Interviewer: The target is a HEPN domain-containing protein from Devosia: MTDLPHLGPKAIDAYNRFAKELAAFNYALRFAKPSGPVDSHTLFTLNGLIMVARRLFRRHPDLPRFFPVDTQGPMTQADLVITVARLTAASLHFEDRYAHLKMGAPRPKR

The starting minibinder is: MARKRSLSEVLRRFLQRLVDFIARNGGNSEKVEKIIELMAKLIQLVIDRRRNGDDSTKINEKIREALSEIIIVTDDDKEIKKDLKELAKAL

Folding the sequences together gives this model.
Amino acid sequence: MTDLPHLGPKAIDAYNRFAKELAAFNYALRFAKPSGPVDSHTLFTLNGLIMVARRLFRRHPDLPRFFPVDTQGPMTQADLVITVARLTAASLHFEDRYAHLKMGAPRPKR
Amino acid sequence: MARKRSLSEVLRRFLQRLVDFIARNGGNSEKVEKIIELMAKLIQLVIDRRRNGDDSTKINEKIREALSEIIIVTDDDKEIKKDLKELAKAL
Repeated sequence: MTDLPHLGPKAIDAYNRFAKELAAFNYALRFAKPSGPVDSHTLFTLNGLIMVARRLFRRHPDLPRFFPVDTQGPMTQADLVITVARLTAASLHFEDRYAHLKMGAPRPKR
Repeated sequence: MARKRSLSEVLRRFLQRLVDFIARNGGNSEKVEKIIELMAKLIQLVIDRRRNGDDSTKINEKIREALSEIIIVTDDDKEIKKDLKELAKAL
């Protein structure tokens, strides 16, 4: 039914940078103790990750859809955690479709 | 026979069930806060597992412990328990 779209080198690099940032974001959420509503810098970062994911997942209609976040709008800590968890699970599923992708893959040597 | 599901596929379904449970039980803020905490913990453990080569006994045991805590906080919900068993099998 659905052909697996090809991932070129640029898309592989984009995913791996995205996945590294997403893993760091998850780590920060696990160990941070934020108070009050989610700040606009955090929403800006989340929105950037969502926009990359929307581009990468565009040809994968069976993955969840993610919508841009209003960086000036309210978001609770619970909504943030849920959104990031859903994004992470979808990204791991996307990663399973392509052998060369790994969340938190080691940086290329210099 | 039966199609084998990957960890990531089962995880997506499980997360949706947790979100649905939160929506049904949103009046209990202490329970919801614990579920959110466990969700963040579980996701980080799954990332750690992916980074460490999938077969770490230590990480997998921590994941099973987190799943057990989720079963308790969701009052042994049948559908959540079913998805958690599938997740544990995929480890």

Designer: Every structure and binding outcome here is predicted rather than measured.

Interviewer: How should the binder mutation R51E rank against the parent sequence?

Designer: Far below it in predicted binding. R51, on the binder's second helix, only grazes target A23, M103 and G104. With the charge reversed, no reliable pose emerges, which those faint contacts hardly explain. R51 stays.

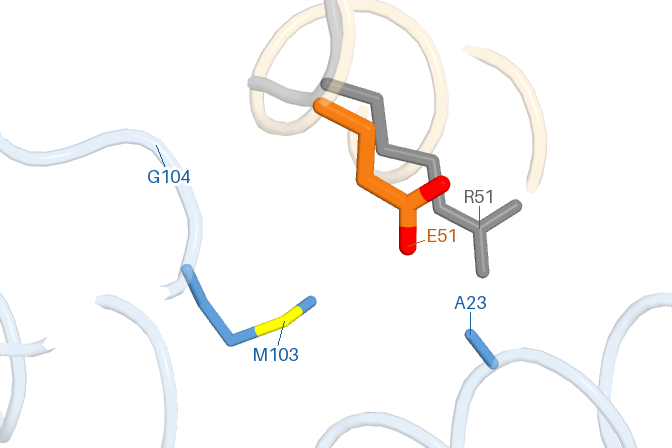
R51E near target A23, M103 and G104, with the old side chain gray, the new one orange and target residues blue. The close-ups each come from a single predicted structure, whose polar contacts are dashed; the discussion ignores those that don't recur across predictions.

Interviewer: Does V19I improve affinity?

Designer: Yes, predicted affinity improves. On the binder's first helix, valine scarcely reaches target I82, whereas isoleucine rests against both I82 and R86, so the extra carbon probably fills a gap. Binder R12 also gains a hydrogen bond to the backbone of target D62. V19I joins the parent sequence.

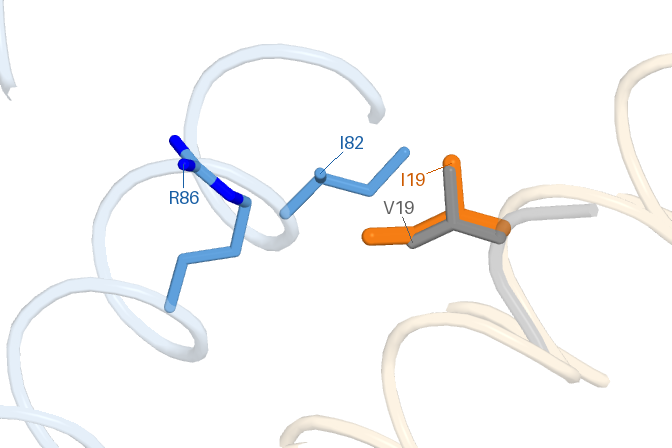
V19I beside target I82 and R86.

Interviewer: What happens to binding with V32K?

Designer: It likely stays about the same. This second-helix valine has no stable target contact, and lysine merely brushes target A78. The mutation is not carried forward.

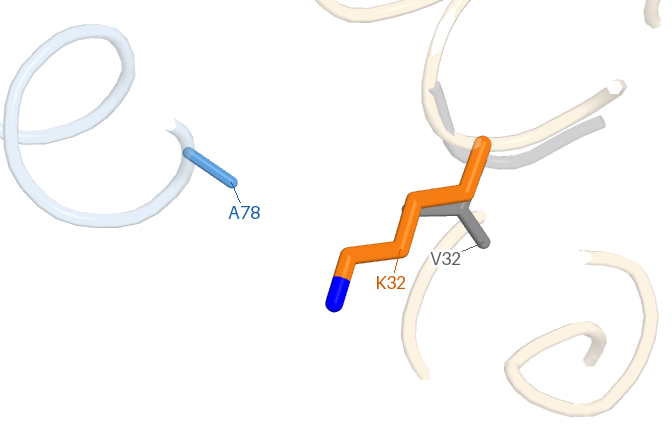
V32K with target A78.

Interviewer: Is the I47F version a better binder than the parent sequence?

Designer: No, it is predicted to be far poorer. I47, on the second helix, lies against target A23, N26, T88 and M103. Phenylalanine keeps A23 and T88 and adds L22, but binder E9, R12 and I19 each lose a contact. In this setting, the larger ring may unsettle the first helix's fit. The parent sequence stands.

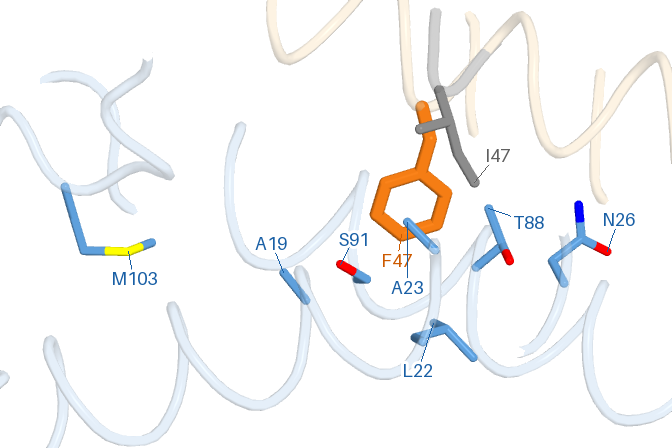
I47F among target L22, A23, N26, T88 and M103.

Interviewer: Should the binder's A23E variant bind worse than the parent sequence?

Designer: Yes, far worse in the prediction, so it is dropped. Neither side chain at this first-helix position holds a target contact. Binder E9, L11 and R12 lose contacts, suggesting an indirect effect.

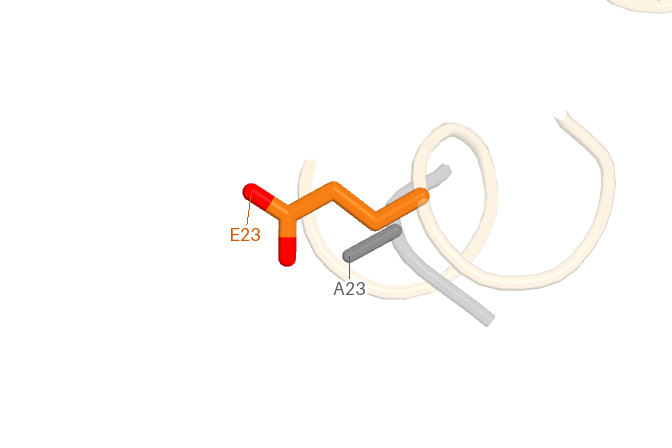
Binder A23E, with no target residue close enough to draw.

Interviewer: What does I43M do to binding?

Designer: It strengthens predicted binding and enters the parent sequence. Both side chains reach from the second helix to target A85 and T88, so the contacts alone don't explain the gain. Flexible, unbranched methionine may settle more easily against that surface.

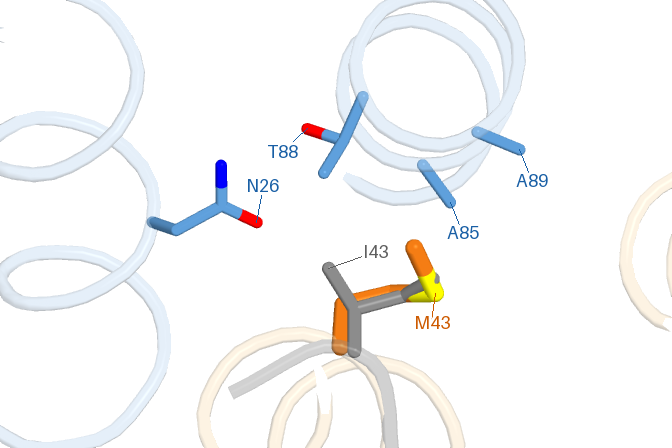
I43M with target N26, A85, T88 and A89.

Interviewer: With M43 in the binder, where does I47F rank this round?

Designer: Above the parent sequence in predicted binding, so it is kept. Isoleucine touches target A23, N26 and T88, while the ring spans A19, L22, A23, T88 and L92, a largely nonpolar patch. Binder R51 gains a salt bridge to target E95, though some first-helix contacts go. Only I43M separates the two I47F rounds, so methionine may supply the give that the ring needs.

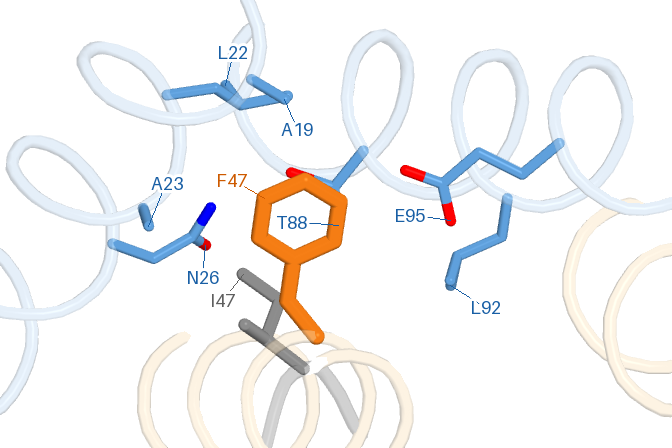
I47F among target A19, L22, A23, N26, T88 and L92.

Interviewer: Does R51E improve affinity in this parent sequence?

Designer: No, predicted affinity drops sharply, and R51 stays. The salt bridge to target E95 disappears, glutamate finds no steady partner, and the pose shifts. Charge repulsion is plausible, since the mutation also hurts the starting design, which has no such bridge to lose.

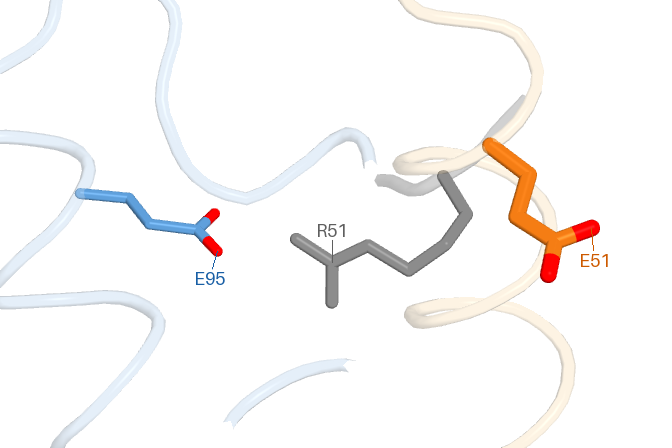
R51E with target E95.

Interviewer: What happens to binding in the R50K variant?

Designer: It likely falls a long way. Binder R50, on the second helix, forms salt bridges with target E95 and D96 and a hydrogen bond to the L92 backbone. Lysine still touches L92 and pairs with D96, but loses the rest. Its single amine apparently cannot replace arginine's broad guanidinium group, so R50 remains.

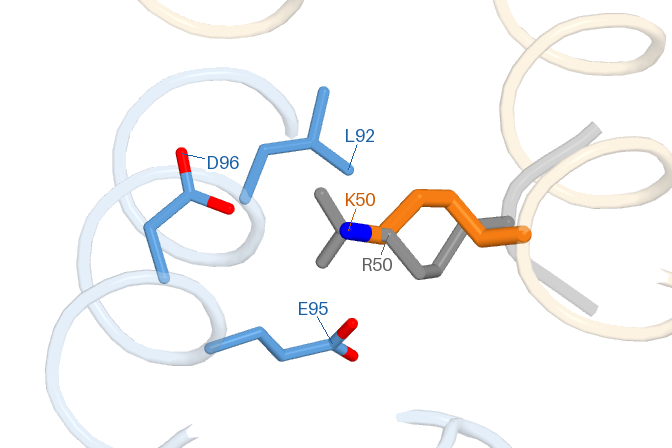
R50K beside target L92, E95 and D96.

Interviewer: Is the Q16E version a better binder?

Designer: No, it is modelled as much poorer and is set aside. Neither residue at this first-helix position steadily touches the target. Elsewhere, binder L11 loses target A89 and binder F47 loses target A19, but the contacts don't reveal why.

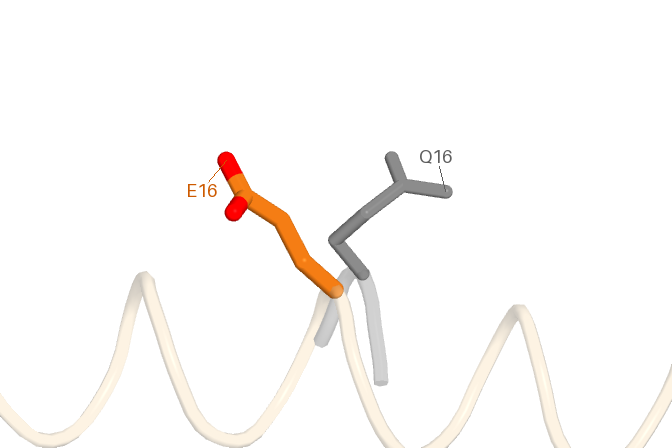
Q16E, with no target residue near enough to show.

Interviewer: Should R12A bind worse than the parent sequence?

Designer: Yes, it is expected to bind far worse. From the first helix, R12 hydrogen-bonds to target H93 and the D62 backbone. Alanine touches target A89 and H93 but makes neither bond, and the pose moves. Those bonds probably help position the helix, and R12 is retained.

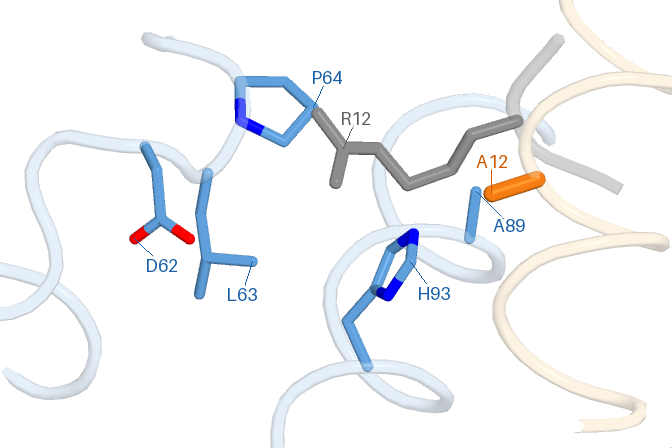
R12A with target D62, L63, P64, A89 and H93.

Interviewer: What does I36A do to binding?

Designer: It greatly weakens predicted binding. I36, on the second helix, nestles against target A78, V81 and I82. Alanine no longer reaches I82 and presumably covers this hydrophobic patch poorly. I36 stays.

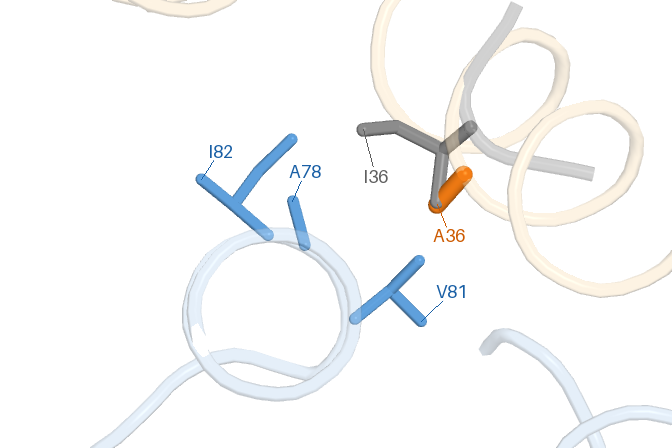
I36A beside target A78, V81 and I82.

Interviewer: How should S8L rank against the parent sequence?

Designer: Far below it in the prediction, so serine remains. S8, on the first helix, sits against target L92 and H93 and hydrogen-bonds to D96. Leucine's side chain cannot make that bond and may be too bulky, but there is no trustworthy pose to check.

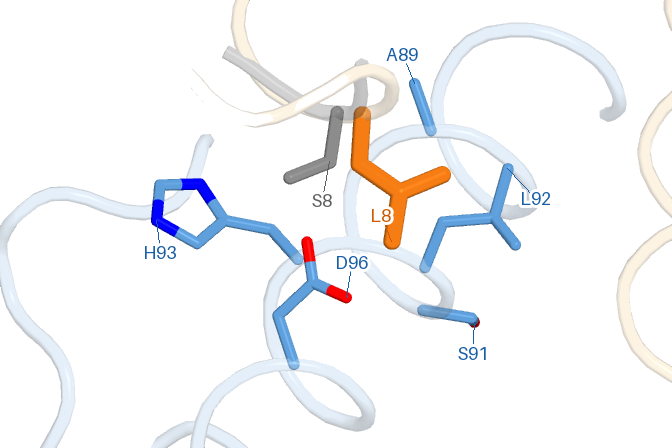
S8L laid onto the parent sequence's pose, with target A89, S91, L92, H93 and D96.

Interviewer: Does binder A23E improve affinity in the current background?

Designer: No, predicted affinity again drops steeply, and alanine stays. The position still has no stable target contact, yet the pose shifts and binder I36 and M39 both lose target I82. The cause remains unclear.

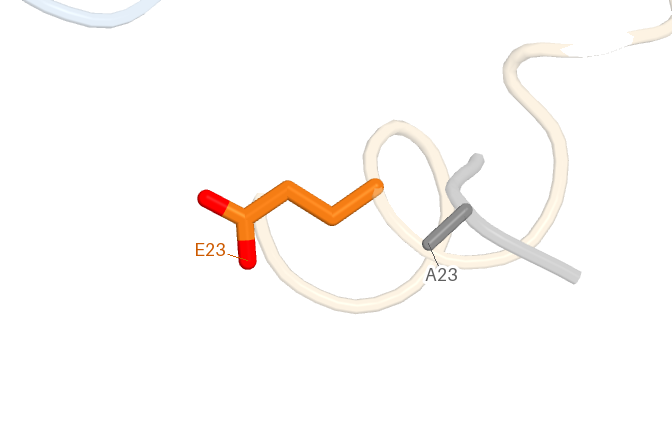
Binder A23E, with no target residue within drawing range.

Interviewer: What happens to binding with L15W?

Designer: It likely goes down substantially. Like leucine, tryptophan reaches from the first helix to target A85, and it adds a hydrogen bond to that residue's backbone. However, binder I36 loses target I82, and binder M39 loses target I82 and A85. The big ring may wedge the second helix away. L15 is kept.

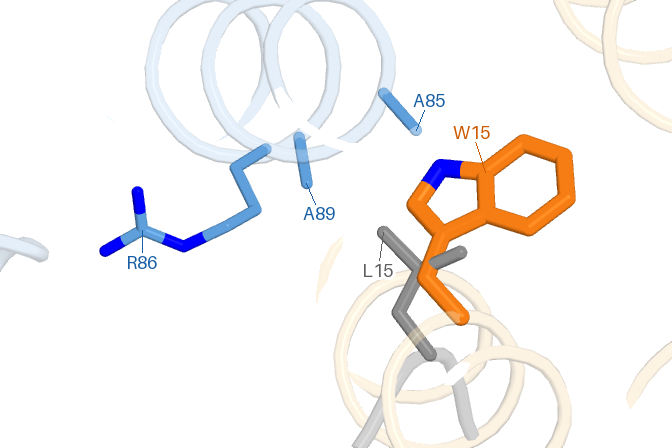
L15W with target A85, R86 and A89.

Interviewer: Is the F47W version a better binder than the parent sequence?

Designer: No, it is predicted to be poorer. Tryptophan keeps all of phenylalanine's partners and adds target S91, so lost contacts don't explain it. The larger ring may fit less comfortably, and F47 stays.

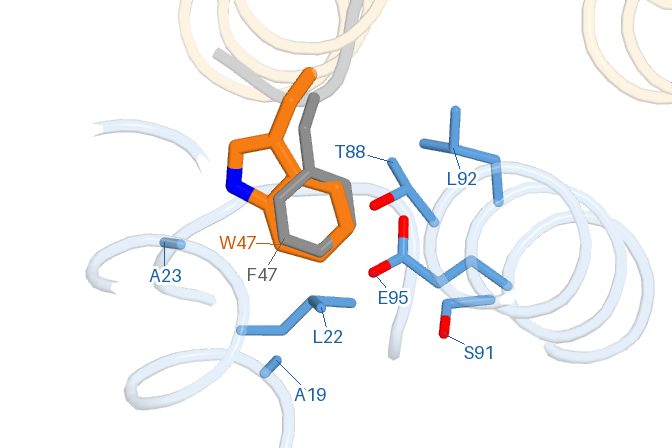
F47W among target A19, L22, A23, T88, S91 and L92.

Interviewer: Which design comes out best overall?

Designer: V19I+I43M+I47F, which is predicted to bind far better than the start: MARKRSLSEVLRRFLQRLIDFIARNGGNSEKVEKIIELMAKLMQLVFDRRRNGDDSTKINEKIREALSEIIIVTDDDKEIKKDLKELAKAL

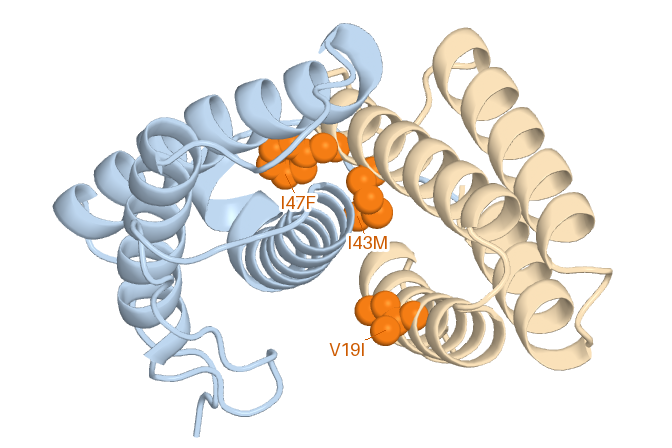
The whole final complex, with the target pale blue, the binder pale orange and the V19I+I43M+I47F side chains as orange spheres.

Interviewer: What does this target want from a binder?

Designer: The predictions favor a hydrophobic core of carefully sized side chains across two helices. Binder I19 and I36 cover the patch around target I82, and binder L15 and M43 meet target A85. Binder F47 fills the site between target L22 and L92, but is favored only alongside M43.

Around that core, they favor specific polar partners: a small hydrogen-bonding serine at binder position 8 for target D96, arginine at 12 for target D62 and H93, and arginines at 50 and 51 for the acidic patch at target E95 and D96.

They disfavor trimming binder positions 12 or 36 to alanine, leucine at 8, tryptophan at 15 or 47, and even lysine at 50. Glutamate is also disfavored at binder positions 16, 23 and 51, although 16 and 23 make no steady contact with the target.